A binder for this site on phosphoserine phosphatase from Nitrososphaerota must satisfy the backbone hydrogen bonds of the target's strands while fitting side chains among hydrophobic and charged neighbors. All structures here are computed, and the outcomes are predictions drawn from them, not measurements.

Target sequence: MDYDTCIQVANSLPIMTGAKEACRVLKNAGWKIMAVSGGFTIITDRLKKELCIDFVYSNELIFKDGKLDDVIVNVDADKSKSAIIKINEWNEKKEDITVIVDGANDVKLFDITGFGIAFRAQDLVKDLATMTLDEKDLSKIIGLINTHYNIKLELQASV

Starting minibinder, 88 residues: QSIAEVIFFYLKFQGFTKEEFKELLEILKKNGLSEEDIEELSKLFKKNPDEIKEEDEDEDEDETEDKKALRGLRRFLIGDNIIFLFIR

Predicted complex (target, then binder):
Amino acid sequence: MDYDTCIQVANSLPIMTGAKEACRVLKNAGWKIMAVSGGFTIITDRLKKELCIDFVYSNELIFKDGKLDDVIVNVDADKSKSAIIKINEWNEKKEDITVIVDGANDVKLFDITGFGIAFRAQDLVKDLATMTLDEKDLSKIIGLINTHYNIKLELQASV
Amino acid sequence: QSIAEVIFFYLKFQGFTKEEFKELLEILKKNGLSEEDIEELSKLFKKNPDEIKEEDEDEDEDETEDKKALRGLRRFLIGDNIIFLFIR
């Protein structure tokens, strides 16, 4: 696996519709953003930068002379075990945390957070979440967050 | 835990098909893994055939081998689950 090819792939990937806007609104309101990914830092480093994410758990590819040399696993198969470490380090309360889940493998995250959104999710996830969002636009979480916390964060006007 | 076991476990959880695994194996073979790691990975693949999806890939001659390999690499690097937590 060639380093330069991996970087080209990382730079070519689209970001989920509405993610940048949602993250901008929340960051401007003083929120912290964490991501937990089973993918690799070569991809997630770009997402962290583009979305202004405060912390990302992800796995690592190690290259030697431009060729894959090692794979470091940093992320637990149960992503809630990884997330809770940082939540505790930041001294954050469960009720202040919104989590976005799509897959059944990740439903344990609802146990350590206060507002669970099933985003384009499997039916099992929808049954366990606080709210469902089926629209392919992550910025729509802002309305759900406003309702849950009784606050008035504003999206920028669409042009 | 060997690099082959880590890669196999990752591919299993990402739902790689038999054909996707073959494409990725060629990339890994050319680009860094030792012959020993490739052999171990191949053995893990054969030992666990029920964990591999079937795919009707053989008929798609419209796509070059380079494009197929790039698609496999993209899947490998991205994974399929990124979880966001937003903290007030």

The binder's C-terminal strand pairs with target segments Lys32 to Val36 and Asp96 to Ile100, while its helices cover target Met1, Val9, Phe40 and Val71. Below, swapped positions belong to the binder and the residues they touch belong to the target. Each trial modifies the incumbent, the best design so far.

## Trial 1: Y10Q/I82Y/F84S

Binder Tyr10 rests on Phe40, Ile82 on Ala35 and Ser37, and Phe84 on Ala35 and Leu51. Predicted binding with Y10Q/I82Y/F84S worsens. No reliable pose emerges; losing the strand's Phe84 ring is a plausible cause, though not an isolated one.

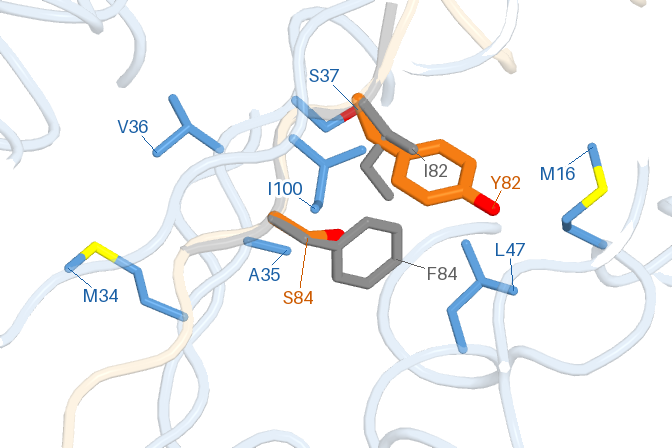
F84S and I82Y near target Ala35, Ser37 and Ile100, with old side chains gray, new ones orange and target residues blue. Dashes in these pictures mark polar contacts in a single prediction; a bond that most other predictions lack is treated as absent in the text.

## Trial 2: N31A/G32P/F84Q

Binder Asn31 meets Met1 and Asp2, loop residue Gly32 grazes Leu68, and Phe84 touches Ala35 and Leu51. With N31A/G32P/F84Q in place, the modeled binder appears to underperform the incumbent. Its placement is uncertain, and a polar residue at 84 is again a suspect.

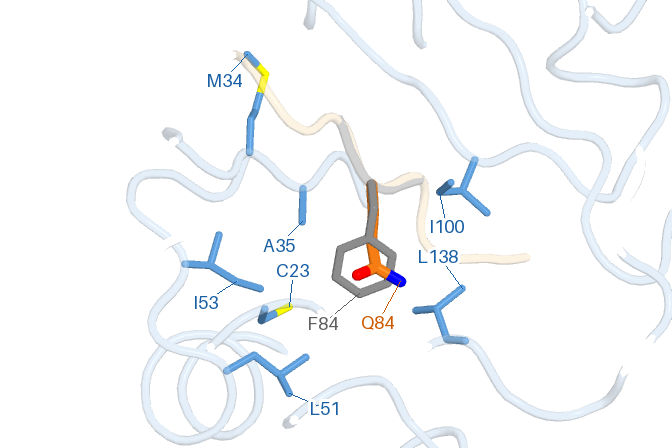
F84Q among target Ala35, Leu51 and Ile100.

## Trial 3: N81S/L85F

Binder loop residue Asn81 brushes Asp102, while strand residue Leu85 lies against Met34, Ala83, Ile97 and Val99. The prediction for N81S/L85F is that binding is about flat, so the incumbent stays. Ser81 hydrogen-bonds to Asp102 and Phe85 adds Val36, Leu109 and Thr113, suggesting room for a ring but little reward.

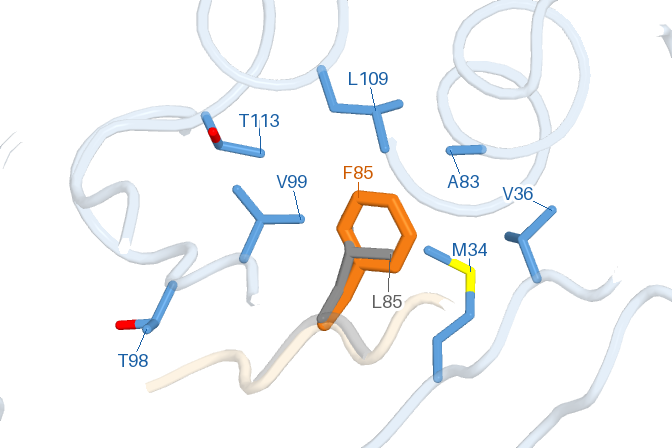
L85F beside target Met34, Val36 and Leu109.

## Trial 4: G32W/F76V/I83W

Binder Gly32 skims Met1, helical Phe76 contacts Met1, Phe40 and Leu61, and strand residue Ile83 meets Lys79, Asp106 and Leu109. Following G32W/F76V/I83W, the binder is expected to bind less tightly. Without a dependable pose, crowding by tryptophan cannot be separated from lost packing at 76.

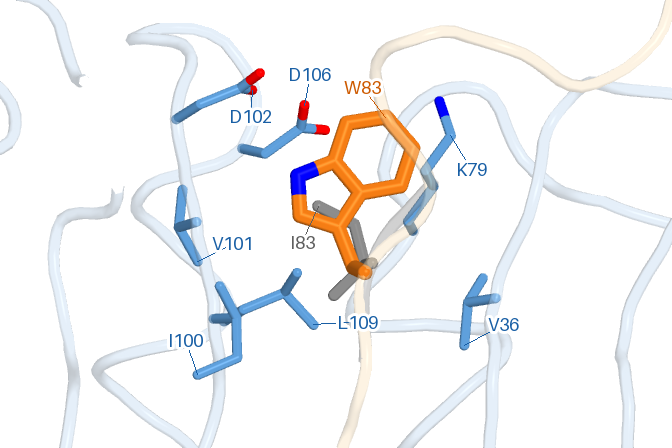
I83W near target Lys79, Asp106 and Leu109.

## Trial 5: F9I/F13N/I87F

Binder Phe9 and Phe13, in helix 1, lack steady contacts; strand residue Ile87 touches Lys32, Met34, Trp90, Glu92 and Ile97. The modeled complex suggests that F9I/F13N/I87F tightens binding, and it becomes the incumbent. Asn13 reaches Ala77, and binder Phe87 adds target Ile87. Either could help, but no swap can be credited alone.

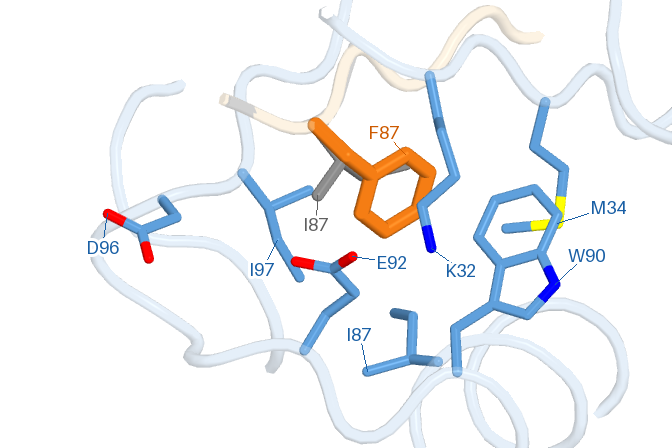
I87F beside target Met34, Ile87 and Trp90.

## Trial 6: F76W/N81H

Binder Phe76 sits against Met1, Phe40 and Leu61, and Asn81 now hydrogen-bonds to Asp102. Computed binding with F76W/N81H worsens. Both replacements keep these partners, while binder Ile82 loses target Ala35. The larger rings may disturb the fit, although the contacts give no clear explanation.

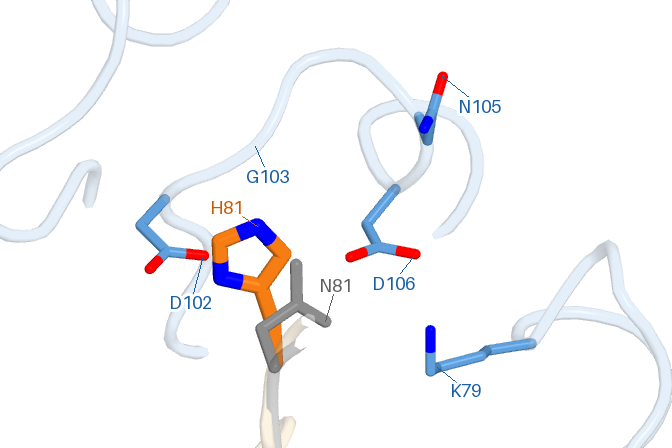
N81H near target Asp102 and Asp106.

## Trial 7: Q14Y/I83L

Binder Gln14, in helix 1, touches Gly38, and Ile83 contacts Lys79, Asp106 and Leu109. With Q14Y/I83L in place, the binder is predicted to fall short of the incumbent. Tyr14 retains Gly38, and Leu83 exchanges Asp106 for Val36 and Val99. Beta-branched isoleucine may suit the strand better, or the tyrosine may be responsible.

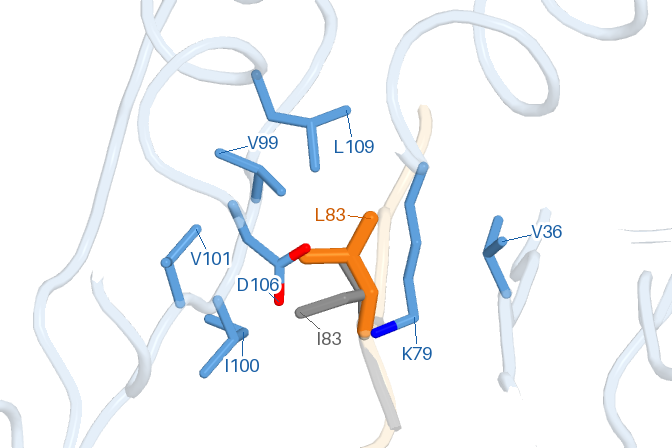
I83L among target Val36, Val99 and Leu109.

## Trial 8: R74F/I83K

Binder Arg74, in helix 4, lies on Val9 and Leu13; Ile83 adjoins Lys79, Asp106 and Leu109. For R74F/I83K, predicted binding is down. Phe74 keeps the same partners, and Lys83 forms salt bridges with Asp102 and Asp106. These may not repay the cost of desolvating lysine, and binder Asp80 now lies near the like-charged target Asp106.

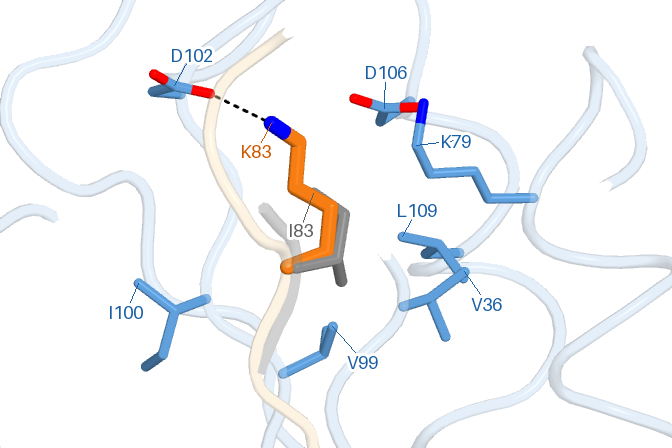
I83K with target Lys79, Asp102 and Asp106.

## Trial 9: Q14K/F84T

Binder Gln14 contacts Gly38, and Phe84 nestles against Ala35, Leu51 and Ile100. Following Q14K/F84T, weaker binding is expected. The complex cannot be modeled reliably, as in both earlier trials that make position 84 polar. This implies a need for hydrophobic bulk there, though other swaps accompany each case.

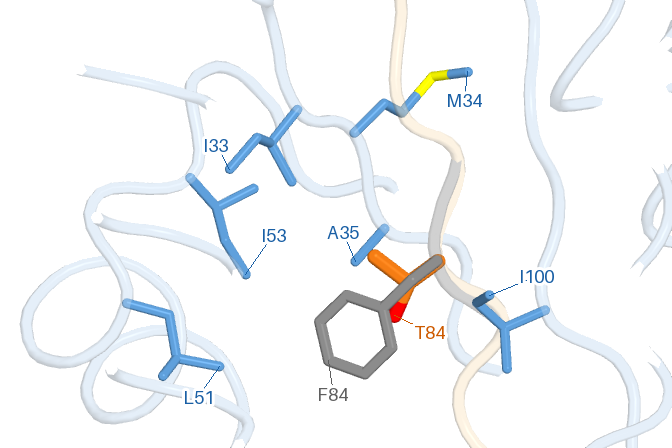
F84T near target Ala35, Leu51 and Ile100.

## Trial 10: R74E/L85F

Binder Arg74 touches Val9 and Leu13, and Leu85 touches Met34, Ile97 and Val99. The model suggests that R74E/L85F leaves binding essentially unchanged, and neither swap is kept. Glu74 retains only Leu13, while Phe85 again extends to Val36, Leu109 and Thr113. Both positions seem to allow some variation.

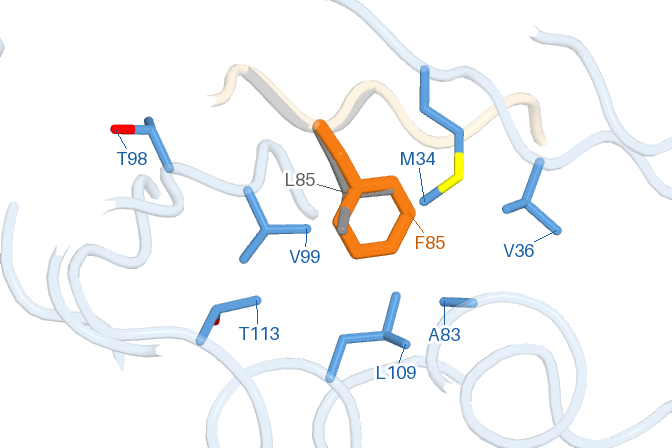
L85F among target Val36, Ala83 and Thr113.

## Trial 11: N31V/F87M

Binder Asn31, in helix 2, shares a backbone hydrogen bond with Met1, and Phe87 covers the patch around Trp90. Predicted binding with N31V/F87M roughly holds, leaving the incumbent in place. Val31 adds Leu68, and Met87 loses target Ile87. Both keep their backbone bonds, which may explain the tolerance.

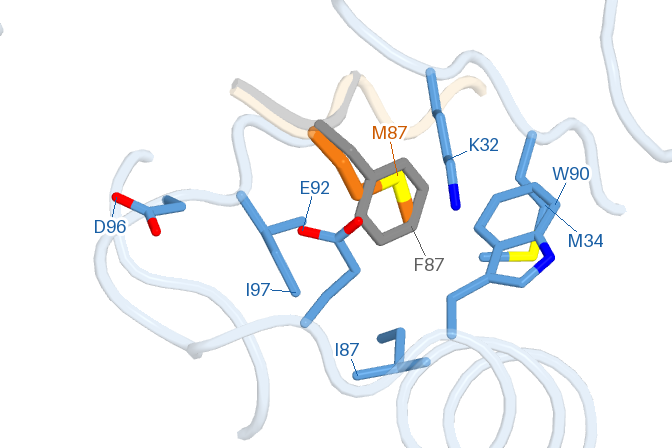
F87M beside target Lys32, Ile87 and Trp90.

## Trial 12: N13F/F87A

Binder Asn13 touches only Ala77, whereas Phe87 spans target Lys32, Met34, Ile87, Trp90, Glu92 and Ile97. With N13F/F87A in place, the modeled binder appears to outbind the incumbent, and replaces it.

The restored Phe13 covers Val73, Asp76 and Ala77. Ala87 keeps Trp90, Glu92 and its backbone bond to Lys32. Elsewhere, binder Asp80 hydrogen-bonds to target Asn105, and binder Phe84 reaches target Ile53. Bulk at 87 thus seems dispensable, and the gain may reflect better seating of helix 1 or the strand.

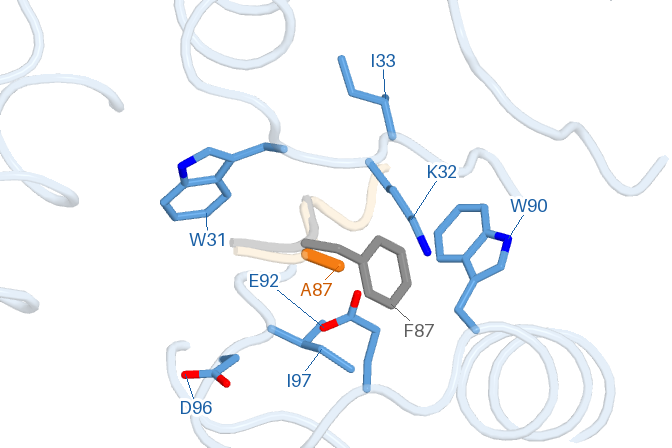
F87A near target Lys32, Trp90 and Glu92.

## Trial 13: L77F/F86Y

Binder Leu77, in helix 4, fits against Cys6, Val9 and Ile43, while strand residue Phe86 sits in a pocket that includes Leu26, Trp31, Ile100 and Ile141. For L77F/F86Y, predicted binding is sharply down. No trustworthy pose results, but extra bulk at 77 or a hydroxyl in the nonpolar pocket could be the cause.

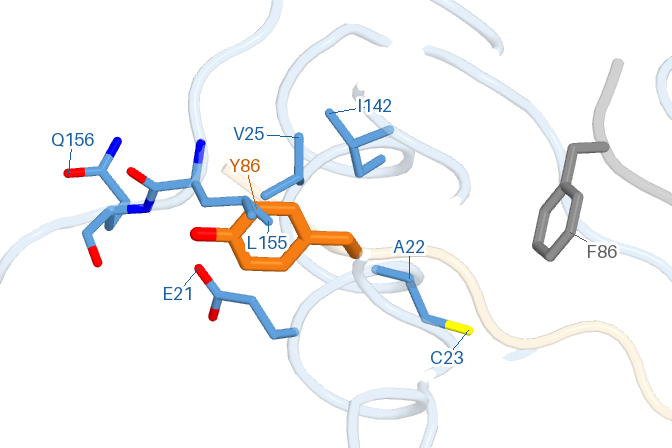
F86Y, laid onto the earlier design's pose, with target Ala22, Cys23 and Val25.

## Trial 14: N81S/I82M

In the binder's loop, Asn81 lightly contacts Asp102, and Ile82 rests on Ala35 and Ser37. Following N81S/I82M, the binder is expected to bind less tightly. Ser81 bonds to Asp102 and Met82 adds Thr44 and Leu47, but binder Asp80 loses its bond to target Asn105. Since N81S is tolerated in trial 3, flexible methionine is the likelier liability.

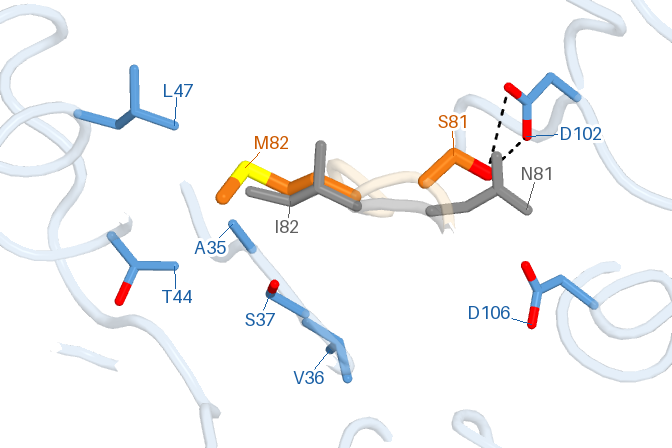
I82M and N81S with target Thr44, Leu47 and Asp102.

## Trial 15: L85Y/F86L

Binder Leu85 faces Met34, Ala83, Ile97 and Val99, and Phe86 fills its pocket on the strand's other side. The modeled complex suggests that L85Y/F86L greatly loosens binding. Backbone bonds persist and Tyr85 gains neighbors, but Leu86 no longer reaches Ile100 or Ile141. An underfilled pocket, a buried tyrosine hydroxyl, or both may account for the loss.

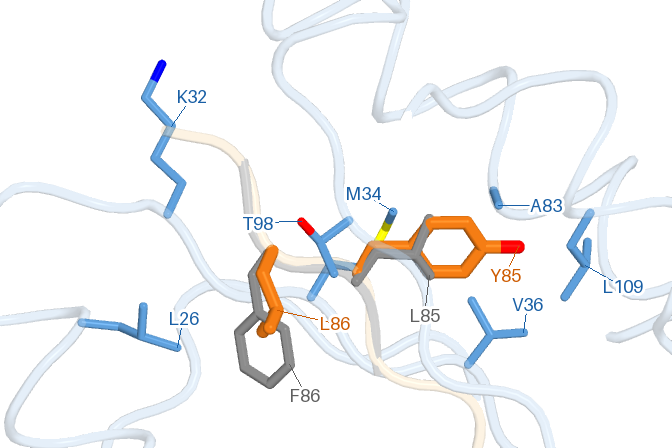
L85Y and F86L among target Leu26, Met34 and Leu109.

## Trial 16: V6K/Y10V

In binder helix 1, Val6 touches Val71 and Tyr10 touches Phe40. Predicted binding with V6K/Y10V improves greatly, and both swaps are carried forward.

Lys6 keeps Val71 and forms a salt bridge with Asp70, while Val10 contacts Phe40 and Val73. Binder Gln14 also gains a hydrogen bond to the backbone of target Gly38. Lysine plausibly suits this loop by offering both a nonpolar stem and a complementary charge, and the smaller valine may let the helix settle. Their separate contributions are unresolved.

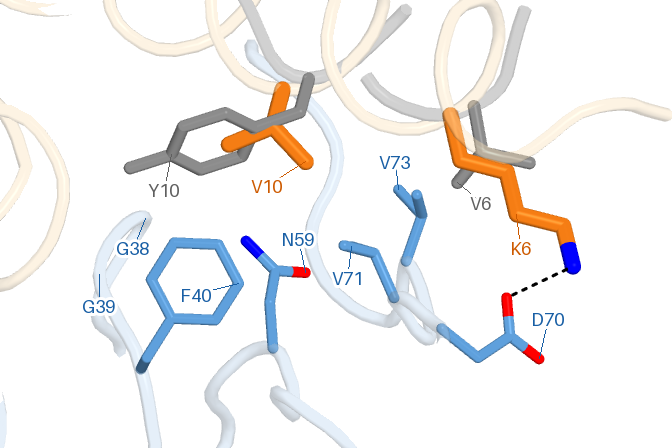
Y10V and V6K beside target Phe40, Asp70, Val71 and Val73.

## Trial 17: I83P/A87F

Binder Ile83 contacts Lys79, Asp106 and Leu109, and Ala87 contacts Trp90 and Glu92. With I83P/A87F in place, the modeled binder appears to match the incumbent, which is retained. Pro83 keeps a backbone bond to Val36, and Phe87 regains its broader footprint. Proline usually disrupts strands, so either it is tolerated near this strand's start or the swaps offset each other.

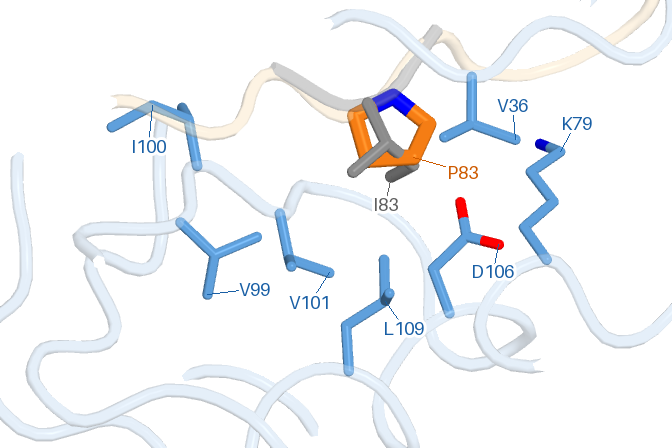
I83P near target Val36, Lys79 and Leu109.

## The resulting design

The best design comes from trial 16. It differs from the start by V6K/F9I/Y10V/I87A and is predicted to bind far better, with a confidently modeled interface.

Final sequence: QSIAEKIFIVLKFQGFTKEEFKELLEILKKNGLSEEDIEELSKLFKKNPDEIKEEDEDEDEDETEDKKALRGLRRFLIGDNIIFLFAR

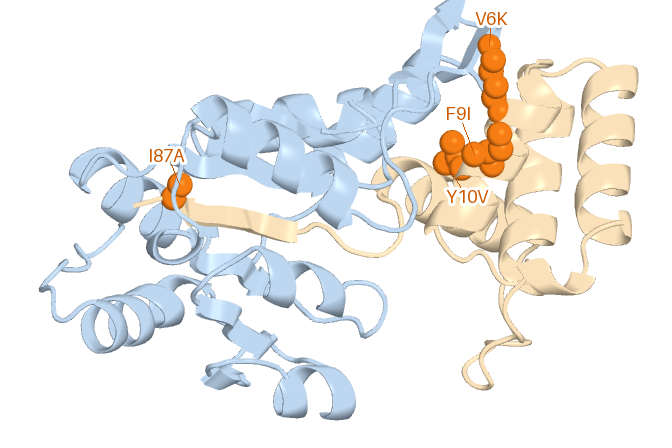
The final complex, with the target pale blue, the binder pale orange and side chains that differ from the start as orange spheres.

The predictions favor a binder strand hydrogen-bonded along positions 83 to 87, with phenylalanine at 84 and 86, leucine or phenylalanine at 85, and a compact nonpolar residue such as isoleucine at 83. Alanine suffices at 87. In helix 1 they favor Lys6 beside target Asp70 together with Val10 on target Phe40, and Phe13 against the target loop from Val73 to Ala77. Binder Phe76, Leu77 and Ile82 supply further hydrophobic packing.

They disfavor designs with polar residues at 84, tyrosine at 85 or 86, leucine at 86, lysine or tryptophan at 83, or added bulk at 76 and 77, although each of these is seen only alongside other swaps. Additional contacts alone do not ensure better predicted binding.